Biochemist: The target is the small chain of a bacterial ribulose bisphosphate carboxylase: MELRTVQQGTFAFLPPLTDEQIRDQLQWILDQGYVVSVEYTDDPSPRNLFWRMWGLPMFDVKDAAAVWLEFEACRKAFPDQYIKINGYDPIRQGQAVSFVAHWPDAGR

The starting binder is a nanobody: QVQLQESGGGLVQPGGSLRLSCAASGFTFSTSWMSWVRQAPGEGREWVSTILVGGGSTYYADSVKGRFTIARDNVKNTLYLLMDSLKSDDTAVYYCARIDPSRGEFVYWGQGTQVTVSS

Predicted structure:
Amino acid sequence: MELRTVQQGTFAFLPPLTDEQIRDQLQWILDQGYVVSVEYTDDPSPRNLFWRMWGLPMFDVKDAAAVWLEFEACRKAFPDQYIKINGYDPIRQGQAVSFVAHWPDAGR
Amino acid sequence: QVQLQESGGGLVQPGGSLRLSCAASGFTFSTSWMSWVRQAPGEGREWVSTILVGGGSTYYADSVKGRFTIARDNVKNTLYLLMDSLKSDDTAVYYCARIDPSRGEFVYWGQGTQVTVSS
């Protein structure tokens, strides 16, 4: 089936995630054995292949509260940017999941 | 090859219930955000509901909140929409869709299943 683009811009169809929902996704990622990283950008265009890394990938961090604190620190530093959370699968050596957890004004 | 196949639509009276199913293949279902989207005759597409992967987190449009339930079965690779208290305004073709949440886009769509609510 051919892809169809939503008429509104990126992320307009989802309500903003609550802190609880973000924590649940982080816990799930860690439960899969994935390595969490946090990235941010002011340009969410599909053409932007290079988001900036917040710190380094969190190798050996298995505590959801610790990962949450790093995400929250990024959000406080860049409240007007898009922030995504990635999960890297070290067994398959590739990105397994990725989602935008914060955006400056969803739907605007 | 990604395939999404909806089923379970039909004709139902107002106040009735239906369960829609969406069989998924060709991608890793258990790690995908999945949605239901509907399109009434002559209307644009309307987002209905989304289910995340962790914690069973779900979202609903205000128009269906409290009446519809989205669910998933990661063993059977199947997405569900349980629809209760159906209204004539719920008449539409219902599509199962996979989201790319890193870009906030629907990336694949099913063929759709018709739901008709009329007395």

Structural biologist: All the structures and binding effects we discuss are computed predictions, not measurements.

Biochemist: Numbering sequentially along each chain, take asparagine in place of the binder's Ile99 and leucine in place of Glu105, both in CDR3. Does the binder become less sticky?

Structural biologist: Yes, it is predicted to be less sticky. Ile99 rests against the target's Phe13, while Glu105 only grazes that ring and the target's Pro46. A polar asparagine may suit the ring poorly, but the mutant cannot be placed reliably, and I cannot separate the two substitutions.

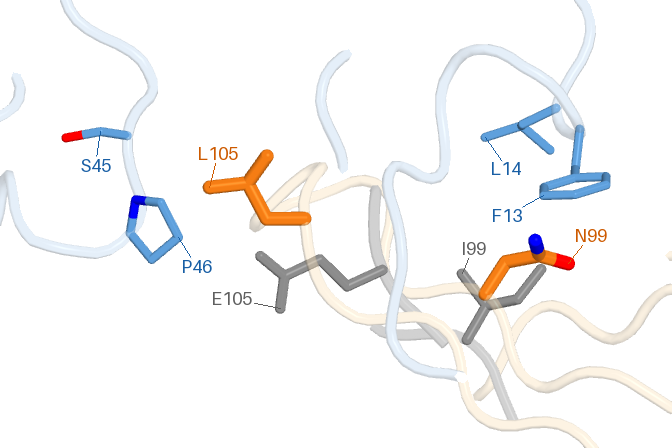
Leucine in place of Glu105 and asparagine in place of Ile99, with old side chains gray, new ones orange, and target residues including Phe13 and Pro46 blue. Only one of the repeated predictions is pictured each time, with dashes for its possible hydrogen bonds; the text follows the consensus of the predictions, so the two can differ.

Biochemist: Is binding better with arginine in place of both Gly54 in CDR2 and Tyr108 in CDR3?

Structural biologist: No, it is predicted to be worse. The Gly54 backbone hydrogen-bonds to Gln25 on a target helix, whereas Tyr108 has no lasting target contact. Glycine may allow a close approach that arginine obstructs, though the mutant's position is uncertain.

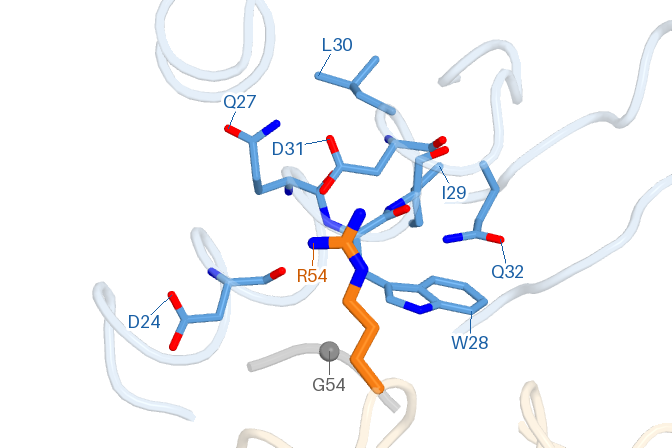
Arginine in place of Gly54, overlaid on the baseline pose near target Asp24, Gln27 and Trp28.

Biochemist: What is the net effect of phenylalanine in place of Leu52 in CDR2, with asparagine in place of Ile99?

Structural biologist: A net loss in predicted binding. Leu52 lies against the target's Gln25, and Ile99 against its Phe13, so separate patches change together. With no dependable model of the new contacts, either the larger ring or the polar amide could be responsible.

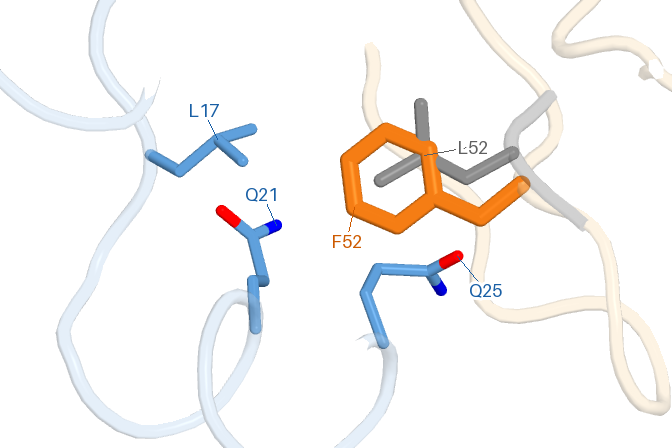
Phenylalanine in place of Leu52, with target Leu17, Gln21 and Gln25.

Biochemist: What's the likely effect of phenylalanine in place of Gly54 and tryptophan in place of Glu105?

Structural biologist: A loss in binding is expected. Large rings replace the glycine bonded to the target's Gln25 and a glutamate at the fringe of the interface. Aromatic side chains can bury much surface if they have room, but no convincing fit emerges here.

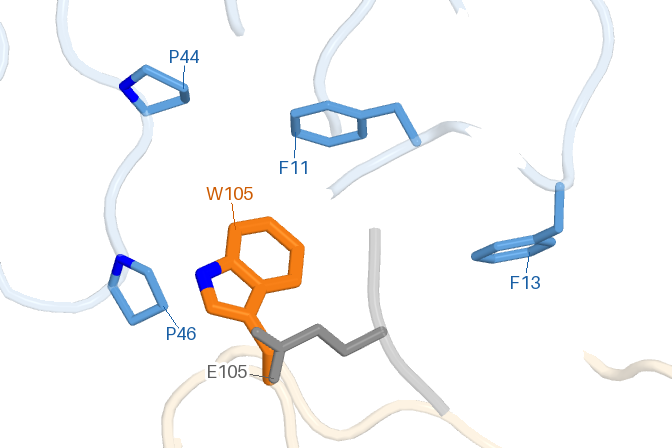
Tryptophan in place of Glu105, overlaid on the baseline pose near target Phe11, Phe13 and Pro46.

Biochemist: With only arginine in place of Leu52, does the binder become less sticky?

Structural biologist: Yes, less sticky, by prediction. Leucine offers a compact, nonpolar surface to the target's Gln25, and where arginine would settle is unclear. Since the phenylalanine mutant also loses, I suspect there is little room here, although that mutant carries a second substitution.

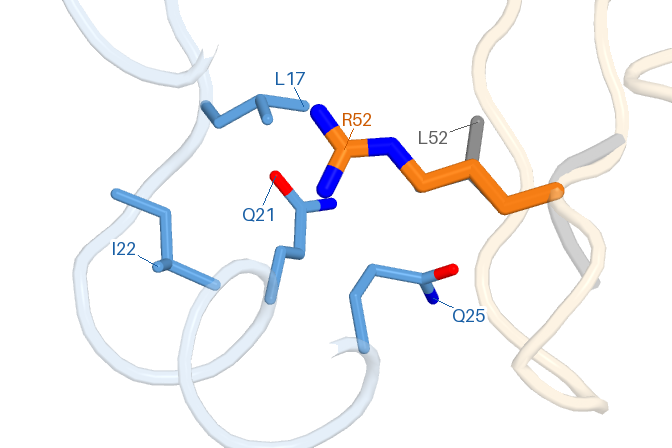
Arginine in place of Leu52, overlaid on the baseline pose near target Leu17, Gln21 and Gln25.

Biochemist: Is binding better with tryptophan in place of Pro101 and methionine in place of Val107, both in CDR3?

Structural biologist: No, computed binding is worse. Pro101 meets a target strand, touching Phe99 and sharing a backbone hydrogen bond with Val100. The binder's Val107 has no steady partner. Tryptophan may be too large to sit beside that strand, but the new arrangement is unresolved.

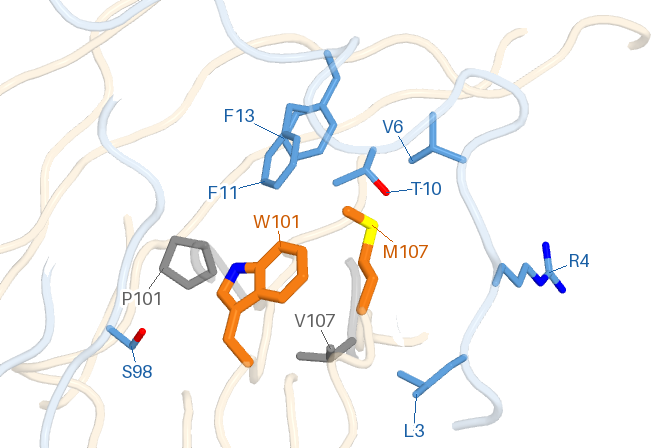
Tryptophan in place of Pro101 and methionine in place of Val107, overlaid on the baseline pose near target Val6, Phe11, Phe13 and Ser98.

Biochemist: What is the net effect of phenylalanine in place of Ser102, also in CDR3?

Structural biologist: A predicted net loss. The small serine sits against Ser98 on the same target strand. This substitution comes alone, so the loss belongs to it, but crowding is only an inference without a trustworthy structure.

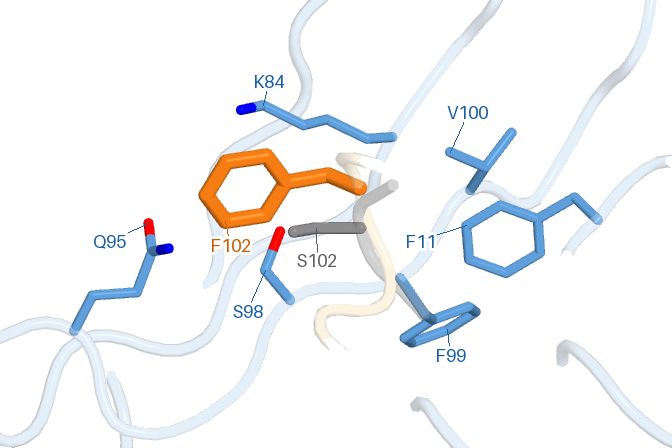
Phenylalanine in place of Ser102, with target Phe11, Lys84 and Ser98.

Biochemist: What's the likely effect of tyrosine in place of Gly55 in CDR2 and glutamate in place of Arg103 in CDR3?

Structural biologist: Likely a loss, according to the prediction. Gly55 only brushes the target's Asp24, and Arg103 its Phe11 and Pro46. Those faint contacts don't explain the result, and the mutant's own are uncertain.

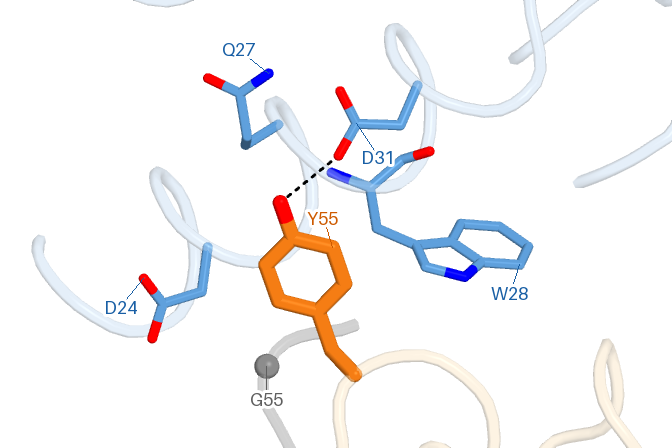
Tyrosine in place of Gly55, with target Asp24, Gln27 and Trp28.

Biochemist: Does arginine in place of Ser102 make the binder less sticky?

Structural biologist: Yes, it is modelled as less sticky, with no well-defined placement. Both an aromatic and a charged replacement lose to serine beside the target's Ser98. What they share is bulk, which suggests that this position needs a small side chain.

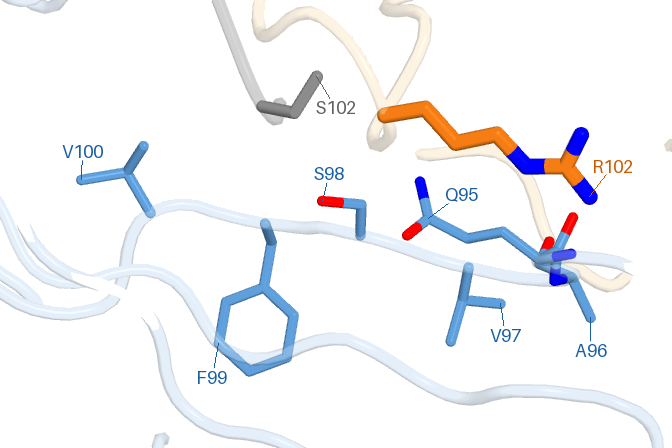
Arginine in place of Ser102, overlaid on the baseline pose near target Val97, Ser98 and Phe99.

Biochemist: Is binding better with glutamate in place of Gly54 and serine in place of Tyr108?

Structural biologist: No, the prediction is worse, and the new contacts cannot be assigned. Positive, aromatic and negative replacements for Gly54 all appear in losing mutants. That fits a need for glycine near the target's Gln25, though each comes with another substitution.

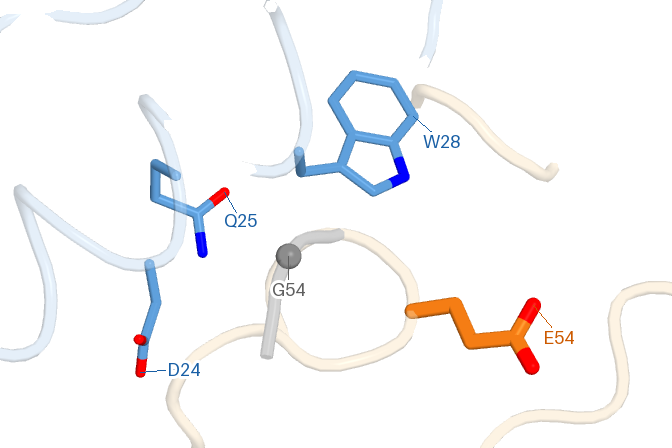
Glutamate in place of Gly54, overlaid on the baseline pose near target Asp24, Gln25 and Trp28.

Biochemist: What is the net effect of arginine in place of Ile99 and methionine in place of Pro101?

Structural biologist: A net loss in computed binding. The original residues touch the target's Phe13 and Phe99, respectively. Burying a charge by one ring or a longer chain by the other could be costly, but no reliable geometry distinguishes these possibilities.

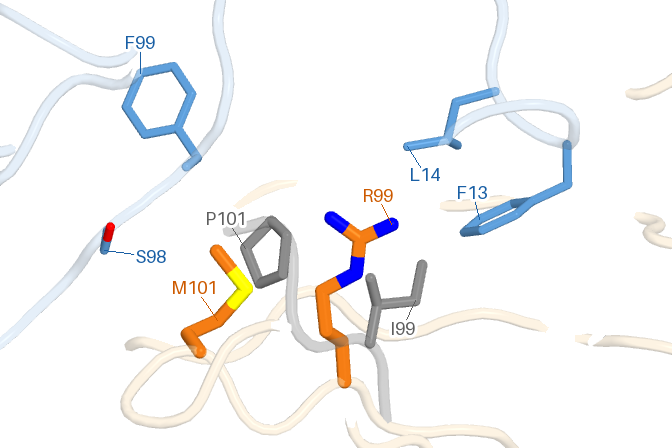
Methionine in place of Pro101 and arginine in place of Ile99, overlaid on the baseline pose near target Phe13, Leu14 and Phe99.

Biochemist: What's the likely effect of lysine in place of Thr50 in CDR2 and aspartate in place of Phe106 in CDR3?

Structural biologist: Weaker binding is expected. Thr50 contacts the target's Leu14, and Phe106 its Val6 and Phe13. The mutant's fit is undetermined, but those greasy side chains would offer a charged group little compensation for shedding its water. The starting sequence is still the baseline.

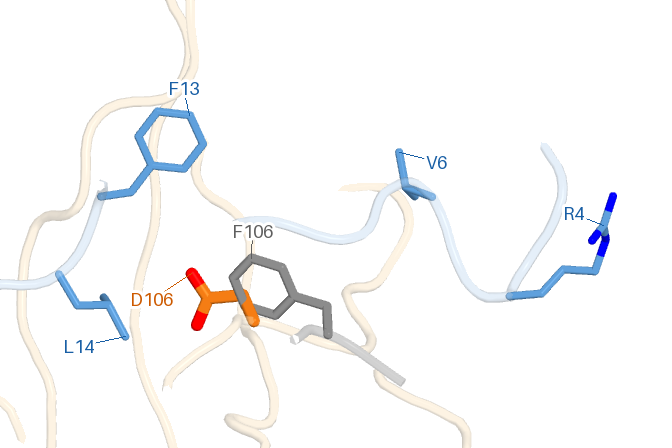
Aspartate in place of Phe106, with target Val6, Phe13 and Leu14.

Biochemist: With asparagine in place of Thr31 in CDR1 and alanine in place of Pro101, does the binder become less sticky?

Structural biologist: No, it is predicted to be stickier, and this mutant becomes the baseline. Asn31 keeps threonine's contact with the target's Trp28 and adds a hydrogen bond to its Tyr34. Ala101 still touches the target's Phe99, although the backbone bond to Val100 is absent from this model. The binder's Ser57 also comes against the target's Gln21. The new hydrogen bond may help, and alanine may fit where larger residues don't, but neither substitution can take sole credit.

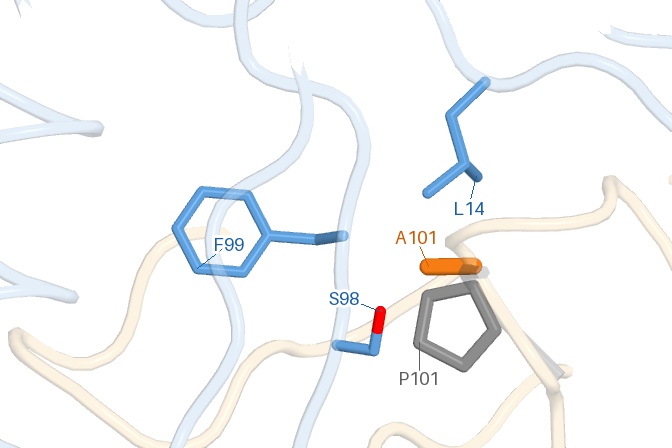
Alanine in place of Pro101, with target Leu14, Ser98 and Phe99.

Biochemist: Is binding better with leucine in place of Val53 in CDR2 and isoleucine in place of Arg103?

Structural biologist: Yes, predicted binding is far better, and both join the baseline. Val53 touches just the target's Trp28. The longer leucine also reaches its Gln25 and Val97, spanning helix and strand, and makes a backbone hydrogen bond to Gln25. Ile103 settles onto the target's Pro46, which arginine only skims.

Elsewhere, the binder's Trp33 gains a hydrogen bond to target Gln25, and its Arg45 meets target Leu3. Its Asn31 shifts from leaning on target Trp28 to Tyr34, and its Ser57 leaves target Gln21. Fuller nonpolar packing plausibly explains the gain, though each substitution's share is unknown.

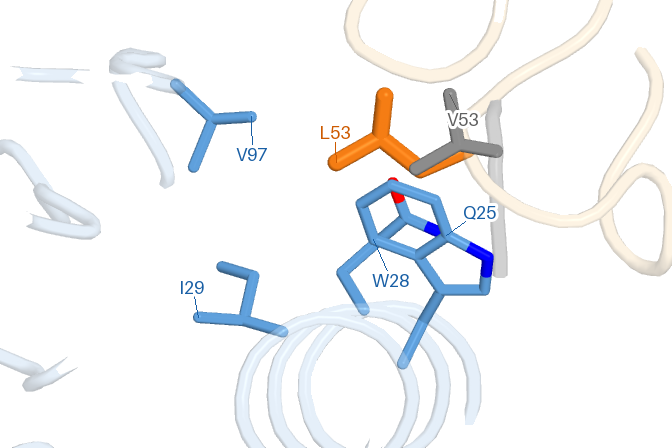
Leucine in place of Val53, with target Gln25, Trp28, Ile29 and Val97.

Biochemist: On this baseline, what is the net effect of asparagine in place of Ile99 and leucine in place of Glu105?

Structural biologist: Again a predicted net loss, so neither is kept. Leu105 lies against the target's Arg4 and Val6, where glutamate hardly reaches its Gln8, and the binder's Leu53 picks up target Phe99. But Asn99 gives up the target's Phe13 and finds no steady replacement. I infer that losing isoleucine's nonpolar contact outweighs the additions, which fits every mutant that replaces Ile99.

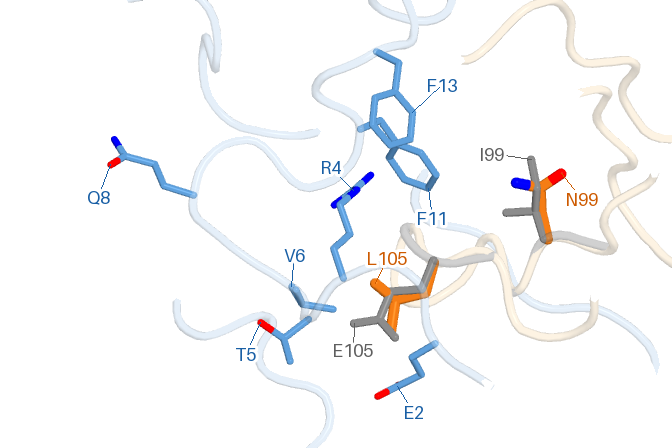
Leucine in place of Glu105 and asparagine in place of Ile99, with target Arg4, Val6, Gln8 and Phe13.

Biochemist: What's the likely effect of methionine in place of Ser30 in CDR1?

Structural biologist: Likely no real change in predicted binding, so serine stays. Methionine turns a glancing contact with the target's Trp28 into a fuller one, while the binder's Thr50 loses touch with target Leu14. These may cancel, or the added contact may simply be worth little.

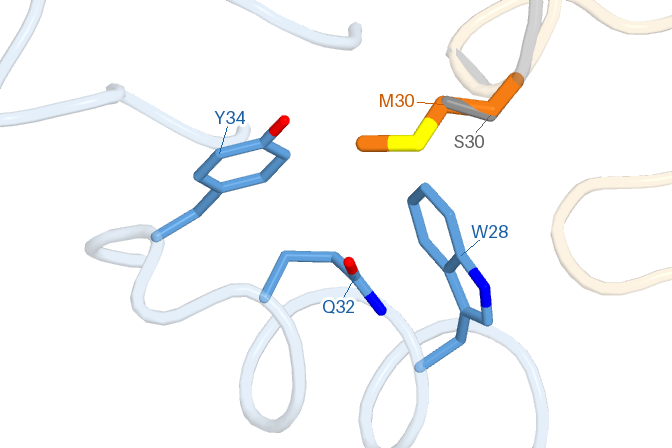
Methionine in place of Ser30, with target Trp28, Gln32 and Tyr34.

Biochemist: Does glutamate in place of Tyr59, in CDR2, make the binder less sticky?

Structural biologist: No, it is computed to be stickier, and the substitution is kept. Tyrosine lies against the target's Leu14, Pro15 and Gln21 and hydrogen-bonds to Gln21. Glutamate gives up the packing against Gln21 but retains that bond and the other contacts. The binder's Leu53 gains target Phe99 and its Ser57 regains target Gln21, while its Thr50 loses target Leu14. Perhaps the slimmer side chain lets CDR2 seat more closely.

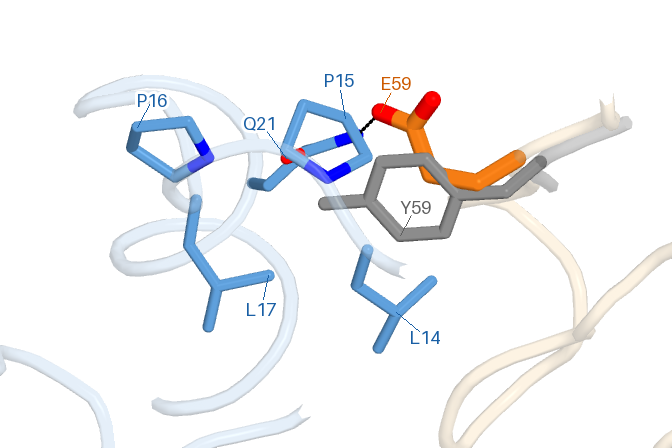
Glutamate in place of Tyr59, with target Leu14, Pro15 and Gln21.

Biochemist: Which design is best overall?

Structural biologist: The one combining Asn31, Leu53, Glu59, Ala101 and Ile103. It is predicted to bind far better than the start, and its interface is modelled with confidence.

Its sequence is: QVQLQESGGGLVQPGGSLRLSCAASGFTFSNSWMSWVRQAPGEGREWVSTILLGGGSTEYADSVKGRFTIARDNVKNTLYLLMDSLKSDDTAVYYCARIDASIGEFVYWGQGTQVTVSS

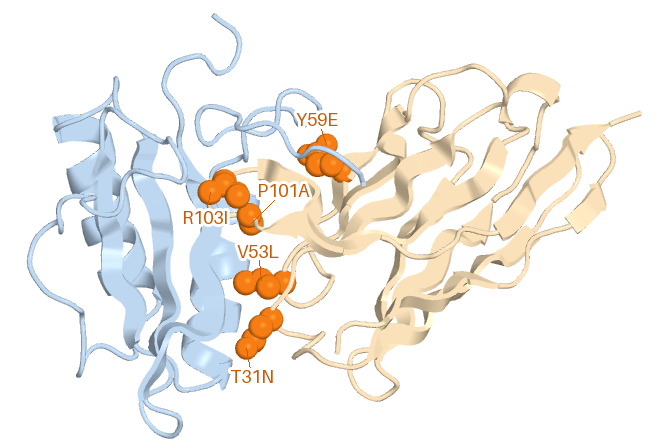
The whole final complex, with the target pale blue, the binder pale orange and side chains that differ from the start as orange spheres.

Biochemist: What does this target want from a binder?

Structural biologist: The predictions favor nonpolar cover for the target's loops. In the final model, the binder's Trp33 meets target Phe11 and Leu17, plus Phe99 on the strand, and its Trp47 meets target Phe13 and Leu14. Its Ile99, Ile103 and Phe106 cover target Phe11, Pro46 and Phe13, respectively. Aliphatic side chains also suit the helix, with the binder's Leu52 against target Gln25 and its Leu53 bridging to the strand.

They also favor well-placed hydrogen-bonding groups: the binder's Asn31, Trp33, Ser57 and Glu59 pair with the target's Tyr34, Gln25, Asp24 and Gln21, in that order. Small residues suit binder positions 101 and 102, whose backbones bond to target Val100 and Ser98 in the final model.

They argue against bulk at binder position 102 and arginine at 52. Less directly, because those substitutions come in pairs, they disfavor replacing Gly54, enlarging residue 101, making residue 99 polar, or putting charges at 50 and 106.